The surface covered by the binder ran from a largely hydrophobic patch on the target's helices to the exposed edge of a β-strand. The target was a ribosomal protein/NADH dehydrogenase domain-containing protein from Mucorales, possibly just one domain of it.

Target sequence: MSLRTLKSTKEILQQLKSGSGAAQLPSNISKIALTFALKGKNESASARHFLNENLPRIQYNNPQVEYEVNKVADANIKPTVTLHFRNGASKTLDIARVKSSTICDQIFAN

The starting minibinder had 64 residues: SQEEELERIREAFREAARRYPDLEPIRLMEQYMAAAARAGPEGFRELMALLRSMLRVYEKVKVQ

Predicted starting complex, target first:
């Protein structure tokens, strides 16, 4: 008989299935590209938070979508999310100082 | 084997961490790797797919 720890694989999988970003993306999205400054943390802090908190849930639930991260040395660049659609179009969202949960909501609104 | 696949992910992750020491999700990936090691076959498959997706992001990081 074996005992399991409280932070089990089951709990981790449940968190991936139920948190912010744990949903199917609109089916017309083929790629999500995140761009933010390597330094200059204040304006890109929410982009880093989104990368750490929301993106894994999106990736887990949408394995068919391509993901890209572009880190830029210029601290003055505006952090963005670019949605690429299957028809070849794209849409770029300005995410400077936008809460990570709001970034997630904007992605799913398309 | 599952252990061999997981060790390949760990090795790739360590290399990415050396190249980009400021990577924020290092501890999150470690949690997922540990969970995959304890998982049954379905959980392992799902977590490995996630880990590969995350690793592709870090292997393709562009610095401009």

Its second and third helices lay across the patch, and its short terminal strand paired with the target's strand. All structures and effects on binding were computed, not measured. Each variant was built on and compared with the parent sequence, the best design up to that point.

## Lys62Gly

In the binder's terminal strand, Lys62 shared a backbone hydrogen bond with target Lys71. Replacing it with glycine left predicted affinity essentially unchanged. Gly62 made no lasting contact, suggesting that this position contributed little in the starting design. The parent sequence kept its lysine.

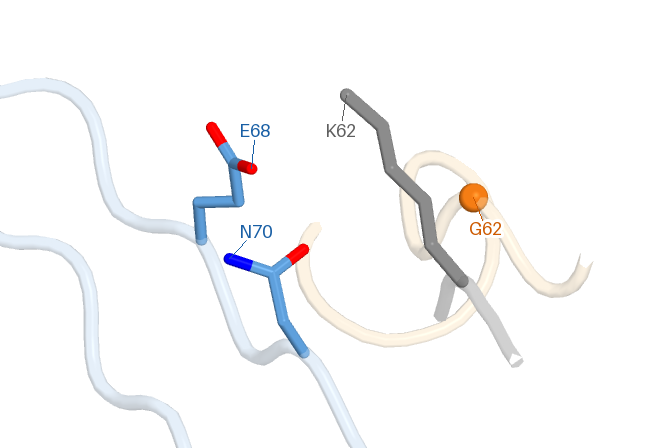
Lys62Gly, with the old side chain in gray, the new residue in orange, and target Glu68 and Asn70 in blue. Here and below, any dashes link polar atoms that lie close in one sampled model; the text goes by what most predictions agree on, which may be fewer bonds.

## Pro25Gln

Pro25, early in the binder's second helix, rested against target Asn52. With glutamine there, predicted affinity was much higher. Gln25 hydrogen-bonded to target Asn52 and packed against target Leu51, while binder Tyr20 and Asp22 both engaged target Lys71. A longer side chain ending in an amide probably suited this partly polar, partly greasy spot. The variant became the parent sequence.

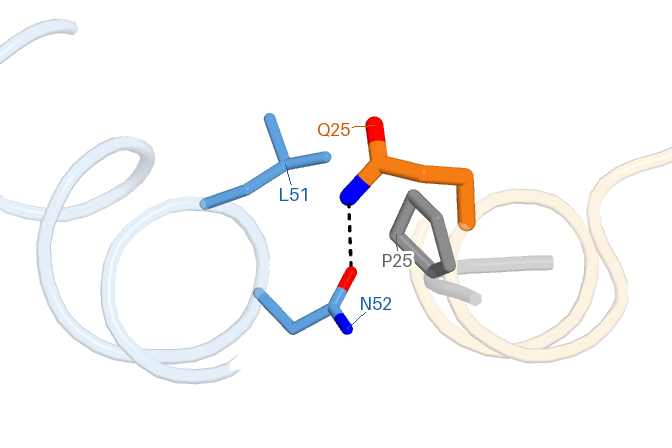
Pro25Gln beside target Leu51 and Asn52.

## Glu11Arg + Tyr20Gly + Leu51Val

Binder Tyr20, in a loop, lay against target Leu38 and Lys71; the binder's helical Glu11 and Leu51 had no stable target contacts. This variant underperformed badly in silico. Gly20 offered only a backbone hydrogen bond to target Lys71, binder Asp22 lost its salt bridge, and Gln25 lost its bond to target Asn52. A more flexible loop may have been responsible, though the replacements were not separated.

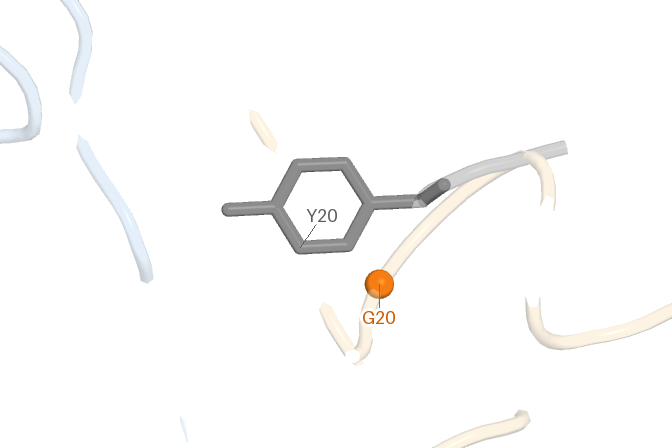
Tyr20Gly, with the old binder superimposed on the new pose.

## Asp22Gln + Met54Ser + Val63Tyr

The binder's loop residue Asp22 formed a salt bridge with target Lys71. Met54, in the third helix, grazed target Pro56 and Gln59, and Val63, in the strand, grazed target Leu38 and Lys71. Predicted affinity came out far lower. Tyr63 packed against target Leu38, but the salt bridge disappeared, plausibly one part of the cost.

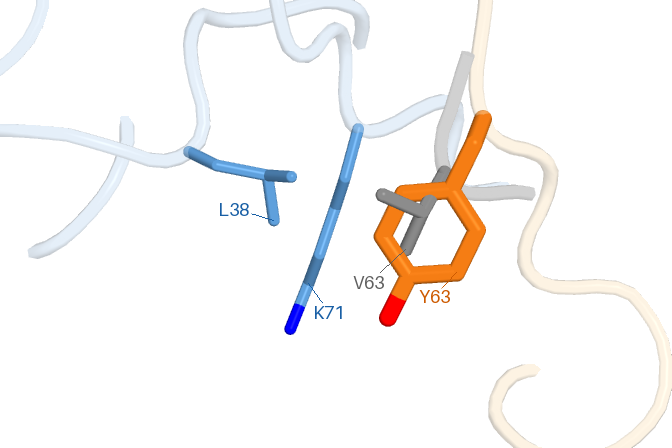
Val63Tyr near target Leu38 and Lys71.

## Gly43Glu + Glu46Phe + Val57Thr

Along the binder's third helix, Gly43 skimmed target Leu13, Glu46 packed and hydrogen-bonded with target Tyr60, and Val57 sat against target Tyr67 and Val69. The combination outperformed the parent sequence in silico. Glu43 now leaned on target Leu13, Phe46 met target Tyr60, and Thr57 kept valine's packing while adding a hydrogen bond to target Gln59. Any of these could have helped, and all three were carried forward.

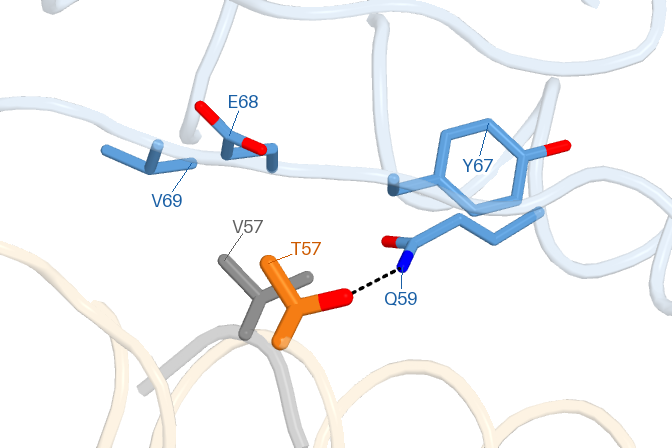
Val57Thr among target Gln59, Tyr67, Glu68 and Val69.

## Gln25Ser + Arg38Lys + Phe46Glu

Binder Gln25 engaged target Leu51 and Asn52, Arg38 brushed target Thr9 from the second helix, and Phe46 lay on target Tyr60. Together the replacements gave much lower predicted affinity. Ser25 lost both of glutamine's contacts, presumably being too short, while Glu46 regained its hydrogen bond to target Tyr60. Removing the aromatic ring may also have mattered.

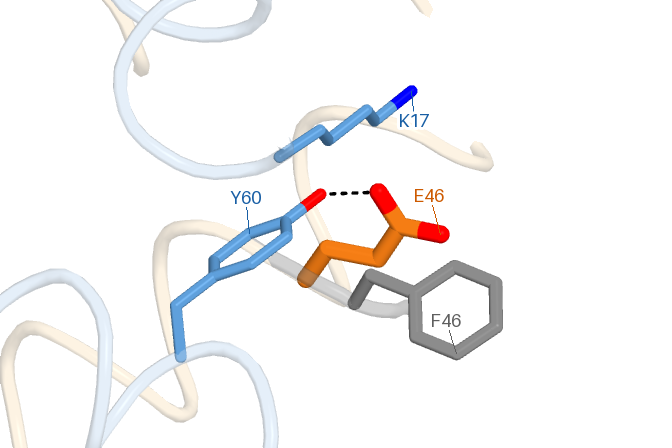
Phe46Glu with target Lys17 and Tyr60.

## Ala49Met + Met54Ser + Lys62His

In the binder's third helix, Ala49 touched target Pro63 and Met54 just reached target Gln59. By now Lys62 had a salt bridge to target Glu68, packing against target Asn70, and backbone bonds to target Val69 and Lys71. In silico, the variant underperformed by a wide margin. His62 met target Val72 but kept only the target Lys71 bond from that network, so weaker strand pairing was a possible contributor.

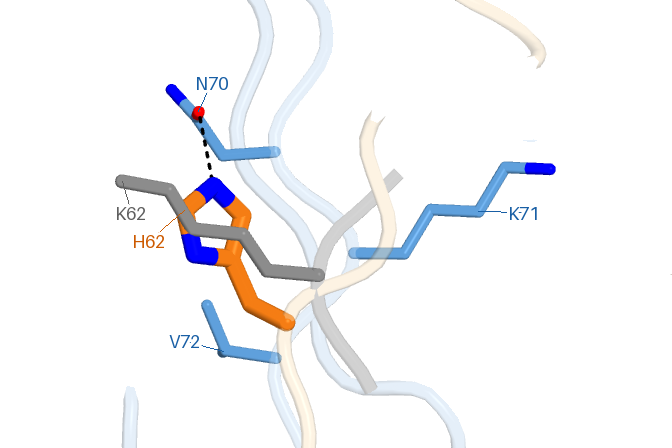
Lys62His with target Asn70, Lys71 and Val72, the old binder overlaid on the new pose.

## Ala49Trp + Ser53Tyr + Val63Lys

Binder Ala49 sat against target Pro63, Ser53, one turn along, hydrogen-bonded to target Gln59, and Val63 lightly contacted target Leu38 and Lys71. Predicted affinity was sharply lower. The binder shifted, placing Trp49 on target Gln59 and Tyr53 on target Val69, with Lys63 making no stable contact. Two bulky rings perhaps could not fit where small side chains had been.

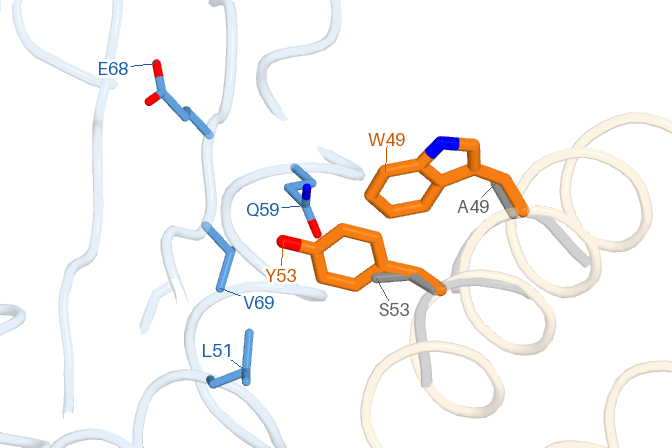
Ser53Tyr + Ala49Trp with target Leu51, Gln59, Glu68 and Val69, the old binder overlaid on the new pose.

## Ala35Asn + Thr57Leu + Lys60Met

Ala35, in the binder's second helix, nestled against target Thr9 and Ile12. Thr57 contacted target Gln59, Tyr67 and Val69, and Lys60 grazed that same valine. The variant underperformed severely in silico. No reliable bound arrangement emerged, so contacts could not explain the result.

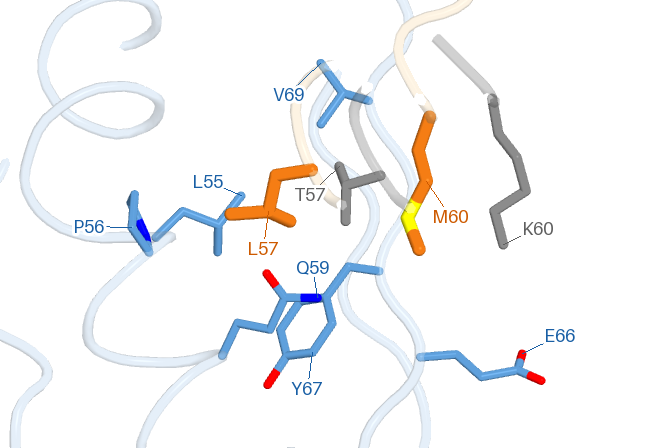
Thr57Leu + Lys60Met near target Gln59, Glu66, Tyr67 and Val69.

## Tyr32Trp

From the binder's second helix, Tyr32 spanned target Ile12, Leu16 and Pro56. Tryptophan brought much lower predicted affinity. Of those partners it retained only the proline, and binder Ala35 lost its packing against target Thr9. The larger ring probably fitted this hydrophobic patch poorly.

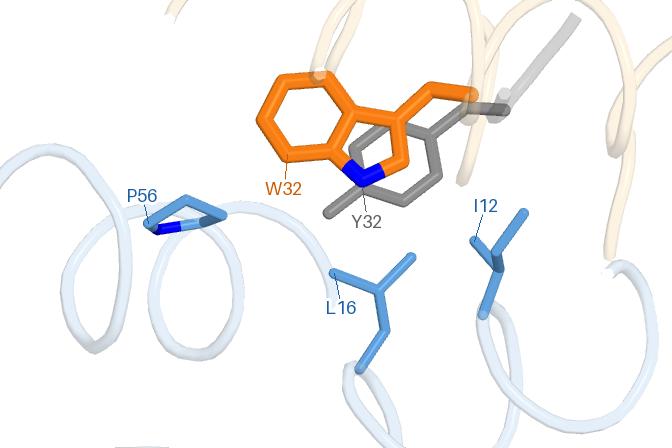
Tyr32Trp with target Ile12, Leu16 and Pro56.

## Tyr32Val

The same binder tyrosine, bridging target Ile12, Leu16 and Pro56, was next replaced with valine. Predicted affinity was again far lower. Val32 scarcely reached target Ile12, suggesting that hydrophobicity without the matching size and shape was insufficient.

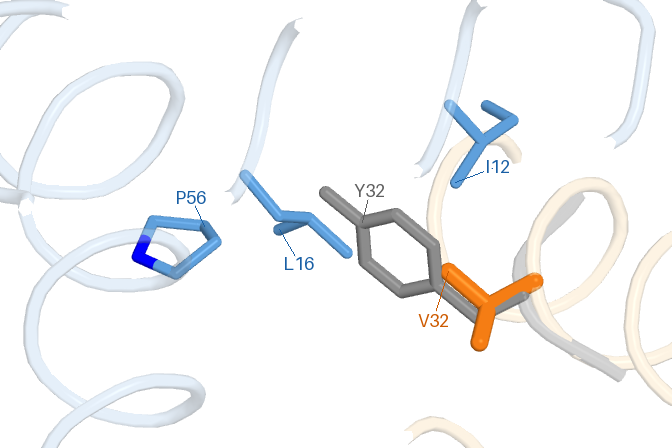
Tyr32Val facing target Ile12, Leu16 and Pro56.

## Tyr32Phe + Ser53Val + Lys62Asn

Binder Tyr32 covered the hydrophobic patch, Ser53 bonded to target Gln59, and Lys62 ran along target Glu68 through Lys71. This set greatly underperformed the parent sequence in silico. The binder could not be placed with confidence, leaving no contacts to interpret and the role of the tyrosine hydroxyl unresolved.

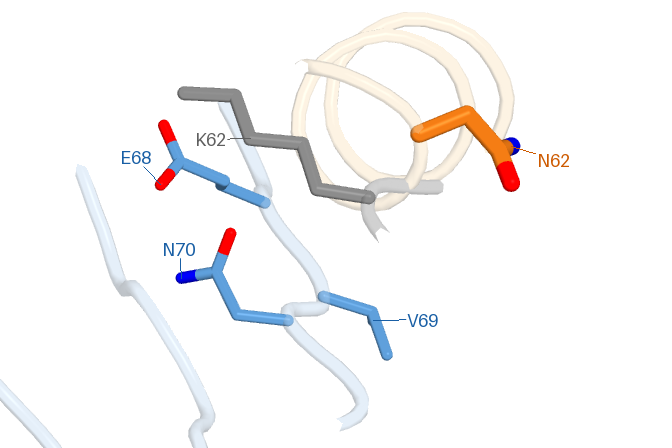
Lys62Asn with target Glu68, Val69 and Asn70, the variant superimposed on the earlier pose.

## Phe46Ile

Binder Phe46 rested on target Tyr60. With isoleucine in its place, predicted affinity was much lower. Ile46 still touched that tyrosine, but binder Leu50 lost its packing against target Pro56. A β-branched side chain may have suited this helical site less well than a flat ring, although the contacts gave no clear explanation.

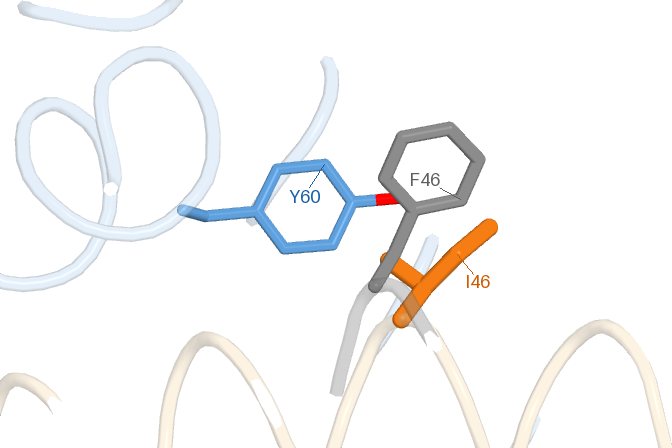
Phe46Ile against target Tyr60.

## Tyr20Phe

In the binder's loop, Tyr20 leaned on target Lys71. The phenylalanine variant underperformed in silico. Phe20 held no persistent target contact, so the hydroxyl may have helped to position an aromatic ring here.

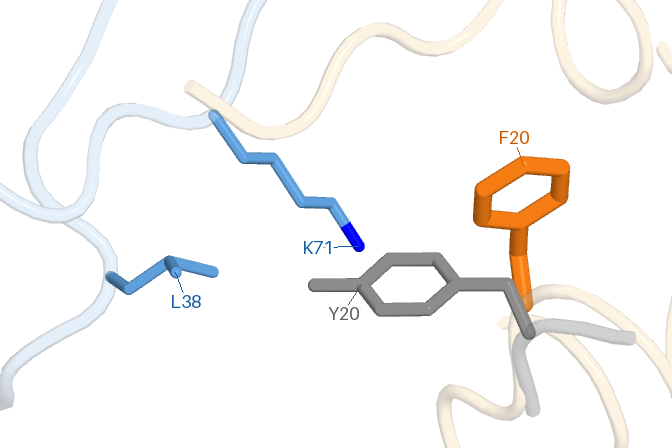
Tyr20Phe near target Leu38 and Lys71.

## Phe46His

Binder Phe46, the partner of target Tyr60, was replaced with histidine. Predicted affinity stayed about level. His46 preserved the packing and added a hydrogen bond to that tyrosine, consistent with a flat ring being the useful feature. Phenylalanine remained in the parent sequence.

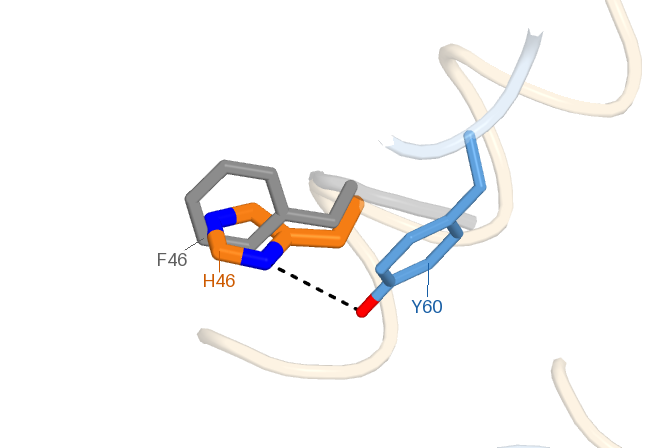
Phe46His beside target Tyr60.

## Ala35Gln

The methyl group of binder Ala35 was tucked against target Thr9 and Ile12. Glutamine underperformed heavily in silico. It contacted target Thr9 and Leu13, while distant hydrogen bonds to target Gln59 and Val69 vanished. The longer side chain may have wedged apart closely fitting surfaces.

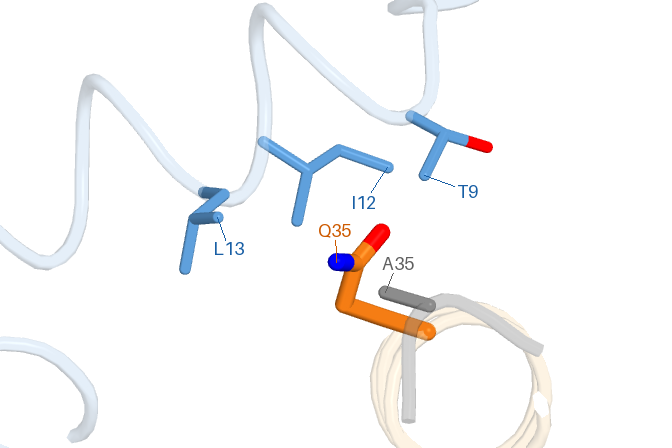
Ala35Gln with target Thr9, Ile12 and Leu13.

## Tyr20Val + Ala49Pro + Met54Ala

Binder Tyr20 lay against target Lys71, Ala49 met target Pro63, and Met54 brushed target Gln59. Predicted affinity was higher, and this variant became the parent sequence. Pro49 and Ala54 kept their predecessors' contacts, Val20 had no stable one, and Phe46 lost its packing against target Tyr60. Meanwhile, binder Arg38 bonded to the backbone of target Lys7, and Glu43 reached target Thr9. A subtle reseating may have helped, but no single replacement could be credited.

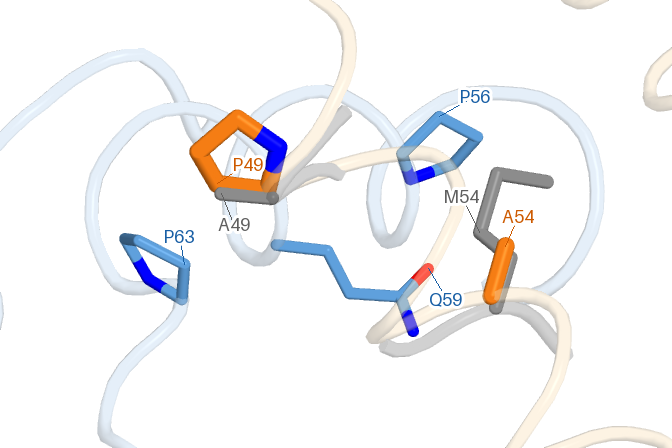
Ala49Pro + Met54Ala near target Pro56, Gln59 and Pro63.

## Glu43Asp

Binder Glu43 lay across target Thr9 and Leu13. Shortening it to aspartate made no appreciable difference in silico. Asp43 kept both contacts and added a salt bridge to target Lys10, whose benefit was perhaps offset by the cost of shedding water. The replacement was not retained.

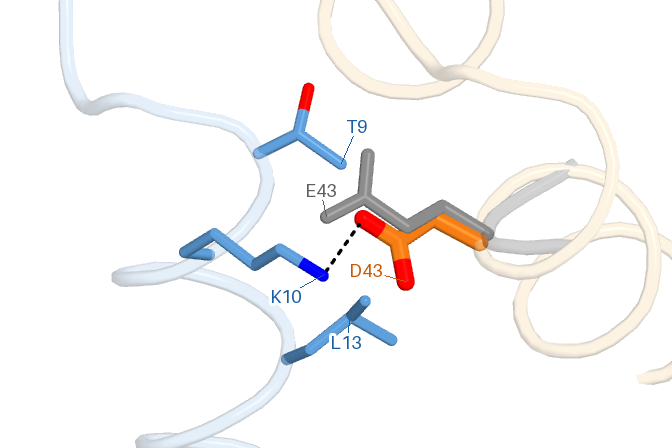
Glu43Asp with target Thr9, Lys10 and Leu13.

## Ala35Gly + Arg38Asn + Thr57Lys

Binder Ala35 fitted against target Thr9 and Ile12, Arg38 bonded to the backbone of target Lys7, and Thr57 engaged target Gln59 and Tyr67. The result was far lower predicted affinity. Without a trustworthy model of the complex, the cause remained open, although glycine generally destabilizes helices.

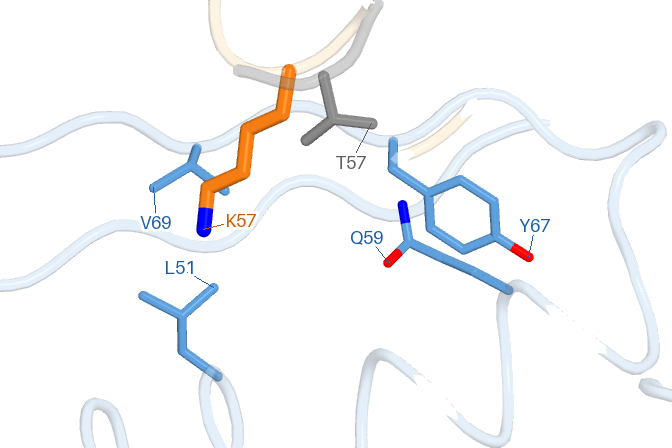
Thr57Lys with target Leu51, Gln59, Tyr67 and Val69, the variant superimposed on the earlier pose.

## What the predictions favored

The best design carried Tyr20Val + Pro25Gln + Gly43Glu + Glu46Phe + Ala49Pro + Met54Ala + Val57Thr. Its predicted affinity was much higher than the starting design's, and its interface was modelled with confidence.

Final sequence: SQEEELERIREAFREAARRVPDLEQIRLMEQYMAAAARAGPEEFRFLMPLLRSALRTYEKVKVQ

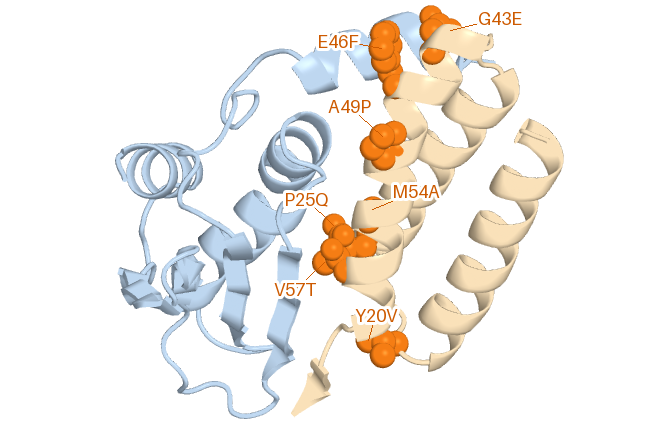
The final complex, with the target in pale blue, the binder in pale orange, and side chains that differ from the start as orange spheres.

At the center, the predictions favored a close hydrophobic fit: binder Tyr32 over target Ile12, Leu16 and Pro56, supported by the binder's small Ala35 and its never-varied Leu47 and Leu50. At binder position 46, near target Tyr60, they favored a flat ring, either phenylalanine or histidine.

Around that core, they favored polar side chains that reached a partner. The clearest case was binder Gln25 at target Leu51 and Asn52. Less direct evidence, from combined replacements, supported small hydroxyl residues at binder positions 53 and 57 for target Gln59, and an acidic Asp22 for target Arg48 and Lys71. The binder's Lys62 and Gln64 completed the interface by pairing with the target's strand, although the lysine had been dispensable at the start.

The predictions disfavored tryptophan or valine at binder position 32, glutamine at 35, isoleucine at 46, phenylalanine at 20 and, less certainly, bulky rings at 49 and 53. An extra hydrogen bond or salt bridge did not by itself guarantee higher predicted affinity.